Scientist: The target is an endonuclease from Coriobacteriia: MNTNPTLQDRAVEAAARFLEVRGYETLATGWKSPETRGTIDLVARDPESDDLVFVDVSARPNSGAGFGDGRNDRETMELLAVSWLVENDFAESVGVRFDKISMIVVGEDRALLRHHINAFGEA

The starting minibinder is: SPFEVKRRVVKKDGKEYAFFFFVFLGSGIRVIQMLPANVKIKDVLAFIKEKAGKSPDEITKEELKEILKEYLEELKAQ

Predicted structure:
């Protein structure tokens, strides 16, 4: 049962554009692991650090409840990241960051957006 | 130590791969390195300590990446 599949898809596209304007390279959107449950909403490369950035994207209508929390916890983000690295043949060390991008829709083509760098903590 | 280390093993195409996460305290940035599955955390930490010499508590992300690249090259040369 899909309550807002178009909202989530649009949110991921908007998150990708937000990062692209800031110089990030989009590597994947809506990526599903062949072996691990779950989805990485967005994979990008930070142009300054060359780190891979795995982003959990959420969006909500403006209901007064504030920004959403997204759907992946830290362990899930780590497992999905490893799955992505395996499928993309990364052999050398790589810097990795887990971010959250949260949106509140406030108009027909307008959203409040927050980008939380390293939103999943250190451990 | 400027980071914590954890190890995760994944299996693909009949092979096991060990992924080592070096989670930098403070920033939360992770360095992830795939190593042969028989490598243990103590082995990689010993190599890092040897190569960092006098300042293992001050290793930066970029220094760690260079040390791990060297380690991988040594393991491949066997």
């Amino acid at each position: 049962m899909n309550t807002n599949p178009t909202l989530q898809d649009r949110a991921v596209e908007a998150a990708a554009r937000f990062l692209e304007v800031r110089g990030y390279e989009t590597l994947a959107t809506g990526w599903k692991s062949p072996e691990t449950r779950g989805t990485i909403d967005l994979v990008a490369r930070d142009p300054e650090s060359d780190d891979l950035v795995f982003v959990d994207v959420s969006a909500r209508p403006n209901s007064g409840a504030g920004f959403g929390d997204g759907r992946n916890d830290r362990e899930t983000m780590e497992l999905l990241a490893v799955s992505w690295l395996v499928e993309n043949d990364f052999a050398e060390s790589v810097g990795v960051r887990f971010d959250k991008i949260s949106m509140i829709v406030v108009g027909e083509d307008r959203a409040l957006l927050r980008h939380h760098i390293n939103a999943f903590g250190e451990a | 130590s400027p980071f914590e280390v954890k190890r995760r093993v994944v299996k693909k195409d009949g092979k096991e791969y060990a992924f080592f996460f070096f989670v930098f305290l403070g920033s939360g940035i992770r360095v992830i390195q795939m190593l042969p599955a028989n490598v243990k955390i103590k082995d990689v930490l010993a190599f890092i300590k040897e190569k960092a010499g006098k300042s293992p508590d001050e290793i930066t992300k970029e220094e760690l990446k260079e040390i791990l690249k060297e380690y991988l090259e040594e393991l491949k040369a066997q």

Colleague: The structures and changes in binding are all predictions, not measurements.

Scientist: What do the binder mutations V10A, G28E and R30N do? On the target, position 10 touches Val82 and position 28 grazes Asn118, while the binder's Arg30 pairs with target Glu78 and lies against Val96 and Phe98.

Colleague: Computed binding is about unchanged, so the starting design stays. The binder's Asn30 keeps only a backbone hydrogen bond to target Val96, but its Glu28 gains a salt bridge to target Arg74, which may compensate.

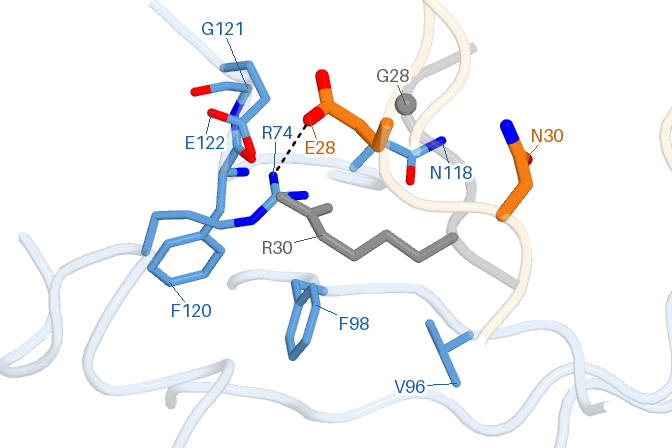
R30N and G28E near target Arg74, Val96 and Asn118, with old side chains gray, new ones orange and target residues blue. The close-ups each come from a single predicted structure, whose polar contacts are dashed; the discussion ignores those that don't recur across predictions.

Scientist: And L25Y, Q33D and K65R? The glutamine hydrogen-bonds to the target backbone at Ala91 and Ser93; the other two hardly reach the target.

Colleague: This candidate is predicted to bind far worse. Aspartate loses both bonds, probably because it is shorter and cannot donate hydrogen bonds to backbone carbonyls.

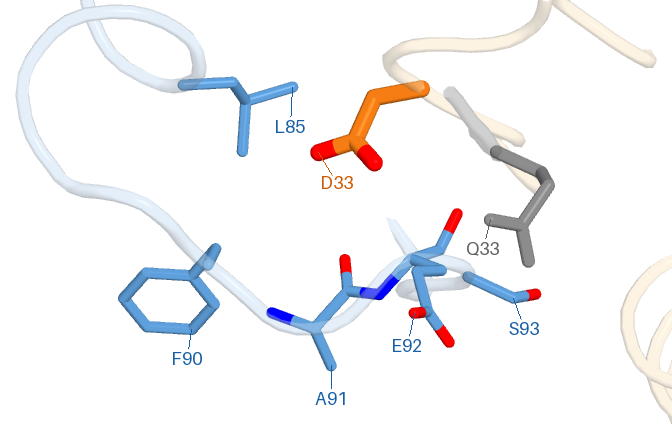
Q33D beside target Ala91, Glu92 and Ser93.

Scientist: What about P2S, G26P and I32V? Only the isoleucine makes substantial contact, against target Leu85 and Val96, with a backbone bond to Val94.

Colleague: Computed binding goes up, and all three carry forward. Valine keeps those contacts, and the other new residues make no lasting ones. The contacts don't explain the gain.

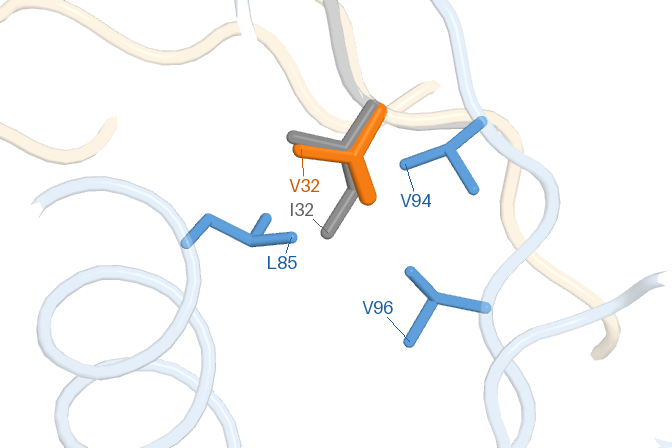
I32V among target Leu85, Val94 and Val96.

Scientist: Suppose we add K12D, R30L and K65I. The old residues at 12 and 30 pair with target Glu87 and Glu78, respectively, and position 65 touches Ser93.

Colleague: That is computed to be strongly unfavorable. Both salt bridges disappear, and the aspartate sits near target Glu35 and Glu87, likely replacing attraction with repulsion.

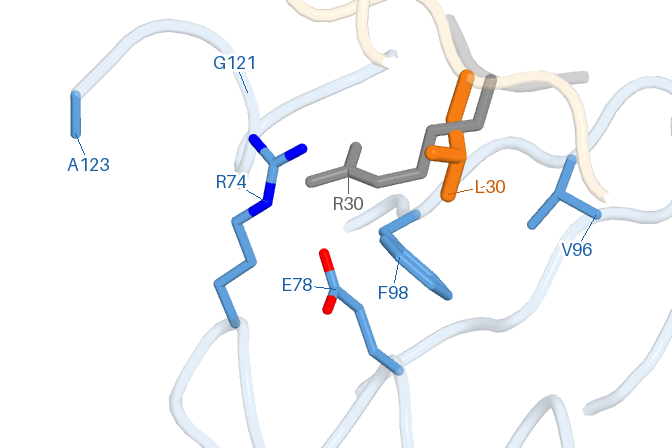
R30L near target Glu78, Val96 and Phe98.

Scientist: How about R30F, V32I and M34F? The arginine pairs with target Glu78, the valine meets Leu85 and Val96, and the methionine skims Phe90 and Ala91.

Colleague: Computed binding drops sharply. The ring at 30 rests against target Arg74 and Glu78 but offers neither a polar partner, a plausible cost.

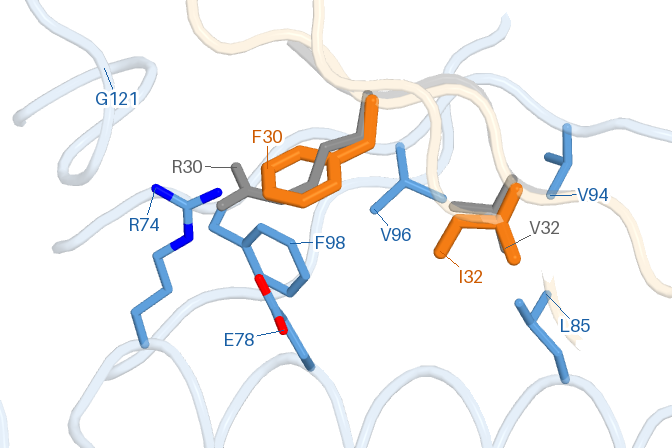
R30F and V32I with target Arg74, Glu78, Leu85 and Val96.

Scientist: And just R30F and V32I, replacing the same salt-bridging arginine and packed valine?

Colleague: The pair is also predicted to bind far worse, so the loss doesn't require M34F. The bridge to target Glu78 is again missing, though the isoleucine could contribute too.

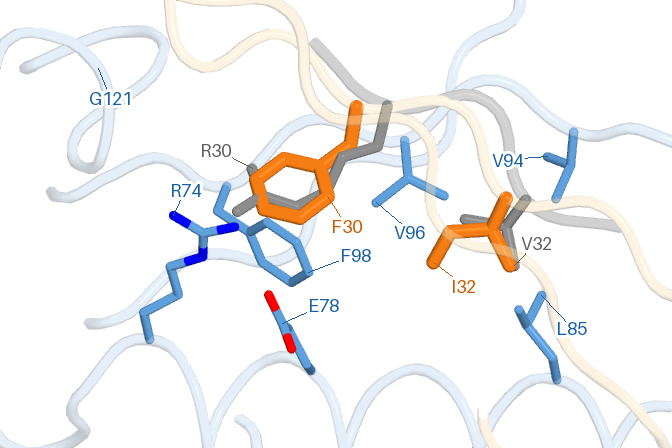
R30F and V32I near target Glu78, Val94 and Phe98.

Scientist: Take R30W, V31Y and M34E. Besides that arginine, these replace residues loosely touching the target between Phe90 and Gly95.

Colleague: They are predicted to weaken binding. The tyrosine hydrogen-bonds to target Ser93 and the glutamate's backbone to Glu92, but that apparently cannot offset losing the salt bridges from binder positions 6 and 30 to target Glu78.

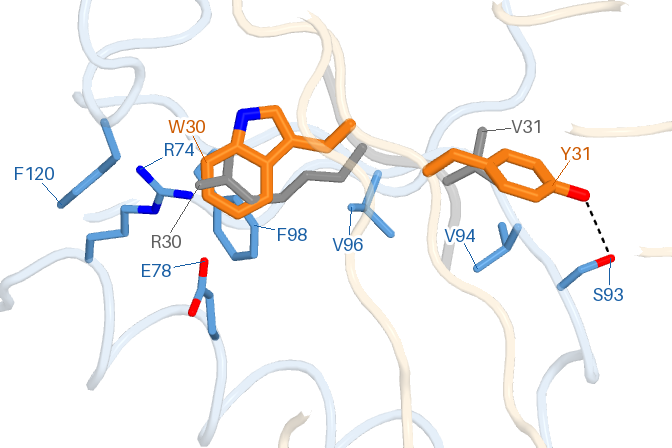
R30W and V31Y near target Arg74, Glu78 and Ser93.

Scientist: What of F21L and S27T? The phenylalanine lies on target Glu78 and Val82, and the serine's backbone bonds to Asn118.

Colleague: The pair is computed to be favorable and joins the best design so far. Both positions keep their contacts, while binder Arg8 and Val10 now reach target Leu79 and Val86. A smaller side chain at 21 may let the sheet settle against the target helix.

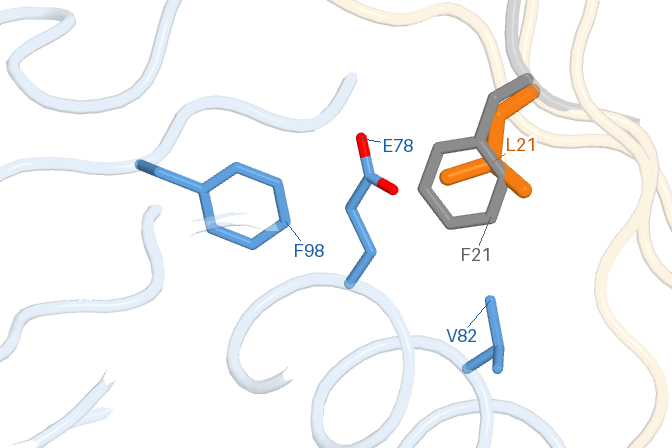
F21L beside target Glu78, Val82 and Phe98.

Scientist: Now V23Q, R30Y and Q33T? The valine has no stable contact, the arginine pairs with target Glu78 but sits near positive Arg74, and the glutamine bonds to Ala91 and Ser93.

Colleague: These are predicted to strengthen binding, and all are kept. Binder Tyr30 hydrogen-bonds to both target Arg74 and Glu78 while covering Val96 and Phe98, plausibly satisfying both charges without repulsion. Binder Gln23 bonds to target Arg74 and the Phe120 backbone, and the threonine retains the Ser93 bond, so the credit may be shared.

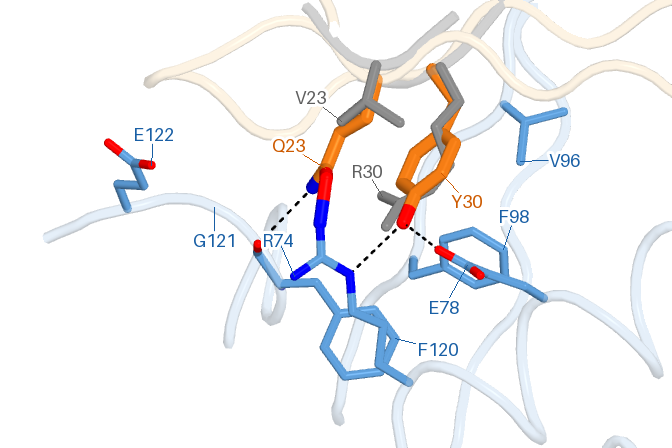
R30Y and V23Q with target Arg74, Glu78 and Phe120.

Scientist: From there, I29R, T33H and M34Y? The old residues contact target Arg97, Ser93 and Ala91, respectively.

Colleague: Computed binding goes down. The new arginine pairs with target Asp51 but approaches Arg97, which may repel it. Hydrogen bonds from binder positions 33 and 34 shift to target Glu92, and the binder's second helix loses its hold on target Ser93.

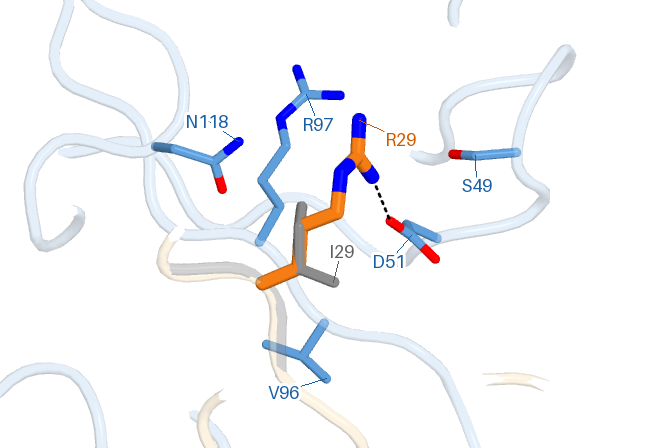
I29R near target Asp51 and Arg97.

Scientist: What happens with K11H, V31N and M34I? The lysine and valine only brush the target, while the methionine's backbone bonds to target Ala91.

Colleague: The candidate is predicted to bind worse. The asparagine bonds to target Ser93, but position 34 again switches to Glu92, and binder Lys65 and Leu68 lose target Ser93. That rearrangement may outweigh the added bond.

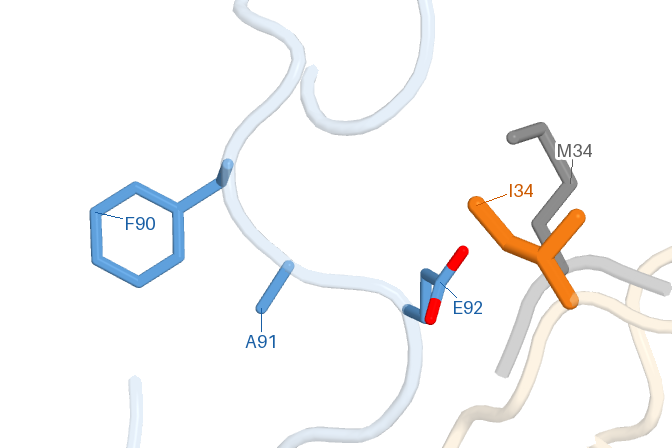
M34I beside target Phe90, Ala91 and Glu92.

Scientist: And T27L, Y30F and V32Y? The threonine grazes target Asn118, the tyrosine bonds to Arg74 and Glu78, and the valine sits against Leu85 and Val96.

Colleague: They are predicted to weaken binding greatly. Without its hydroxyl, position 30 loses both side-chain hydrogen bonds. The tyrosine at 32 reaches target Ala81 and Val82 and might crowd that helix, while binder Arg8 loses its bridge to target Glu78.

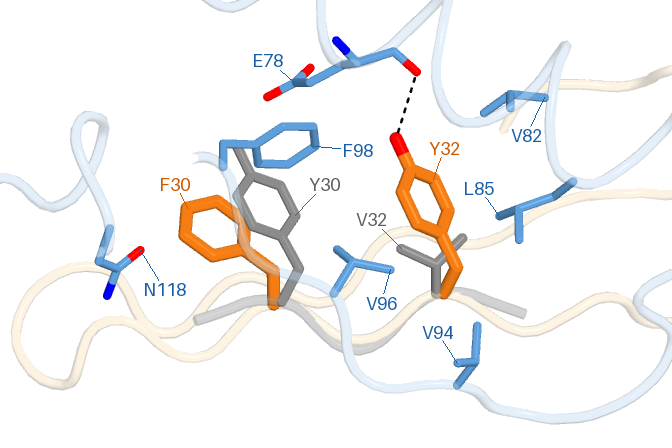
V32Y and Y30F among target Glu78, Val82, Leu85 and Val96.

Scientist: Consider F19I, Q23H and P26G. The phenylalanine covers target Val82, Leu85 and Val86, the glutamine bonds to Arg74 and Phe120, and the proline's backbone bonds to Glu122.

Colleague: The set is computed to be unfavorable. Histidine preserves the glutamine's bonds, and binder Leu25 takes over the proline's. Isoleucine reaches target Phe90 but gives up Leu85 and Val86, so poorer coverage of the helix is a likely cause.

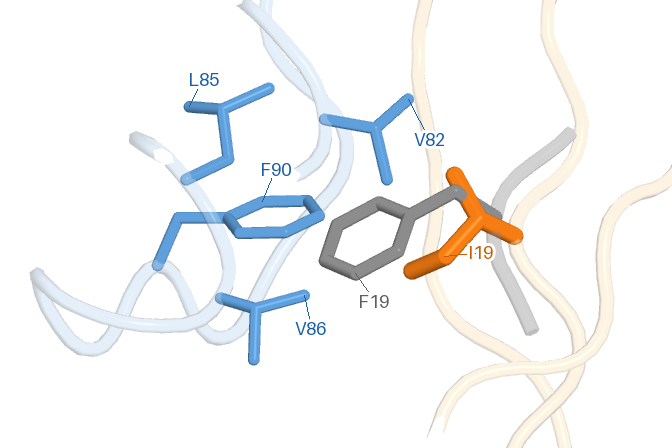
F19I with target Val82, Leu85, Val86 and Phe90.

Scientist: How do R8N and Y30M fare? The arginine pairs with target Glu75 and Glu78, and the tyrosine bonds to Arg74 and Glu78.

Colleague: Computed binding falls. Methionine still touches target Val96 and Phe98, but all those polar links vanish, along with binder Gln23's hydrogen bonds. Nonpolar contact alone seems a poor substitute.

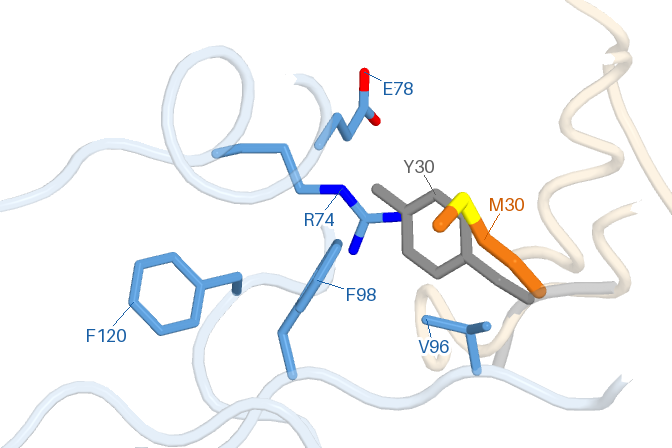
Y30M near target Arg74, Glu78, Val96 and Phe98.

Scientist: What about I29W, V32L and L68D? The isoleucine rests on target Arg97, the valine on Leu85 and Val96, and the leucine on Ser93.

Colleague: This one is predicted to bind worse. The larger residues at 29 and 32 keep their partners, but the aspartate scarcely reaches target Ser93, and bonds to the target backbone at Val86, Ala91 and Ser93 disappear. Added bulk or lost packing could be responsible.

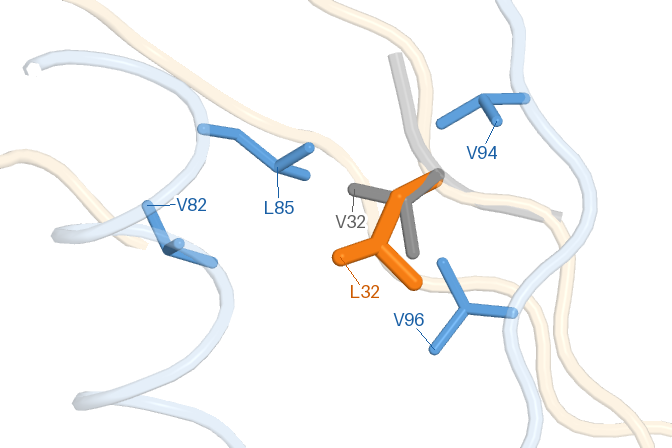
V32L among target Val82, Leu85 and Val96.

Scientist: And K12M with Y17H? Both old residues touch target Val86, and the lysine also pairs with Asp89.

Colleague: Predicted binding holds roughly level, and neither mutation is kept. Histidine still meets target Val86, while methionine spreads across Pro34, Glu35, Ser83, Val86 and Glu87, perhaps making up for the lost salt bridge.

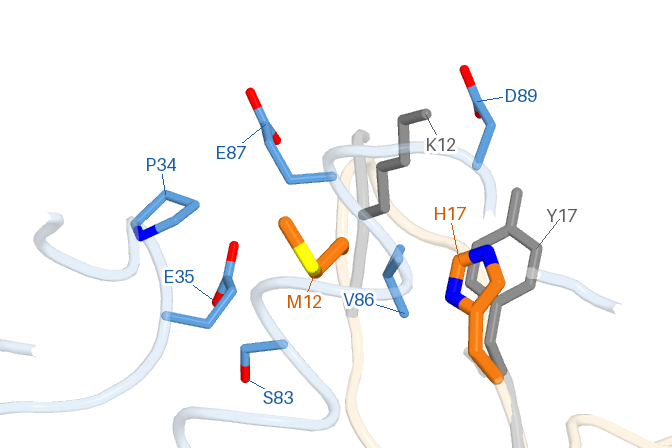
K12M and Y17H near target Glu35, Val86 and Asp89.

Scientist: Which design is best overall?

Colleague: The one carrying P2S, F21L, V23Q, G26P, S27T, R30Y, I32V and Q33T, which is predicted to bind far better than the start: SSFEVKRRVVKKDGKEYAFFLFQFLPTGIYVVTMLPANVKIKDVLAFIKEKAGKSPDEITKEELKEILKEYLEELKAQ

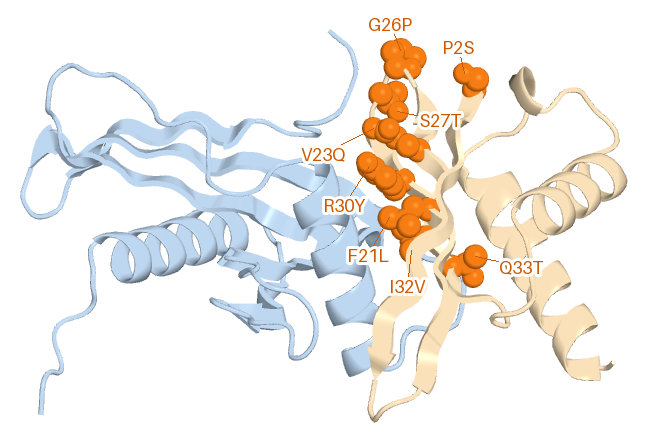
The final complex, with the target pale blue, the binder pale orange and side chains that differ from the start as orange spheres.

Scientist: So what does this target want from a binder?

Colleague: The predictions favor a binder strand whose positions 30, 32 and 34 make backbone bonds to target Val96, Val94 and Ala91. Position 30 does best with tyrosine, whose ring covers nonpolar residues while its hydroxyl meets target Arg74 and Glu78. Around it, they favor a compact valine at 32, neutral hydrogen-bond donors at 23 and 33, phenylalanine at 19 and leucine at 21 against the target helix, and positive charges at 6 and 8 facing its glutamates.

They argue against nonpolar replacements at 30, extra bulk at 32, aspartate at 33, and like charges beside target Glu87 or Arg97. Because the mutations come in groups, each single-position preference remains an inference.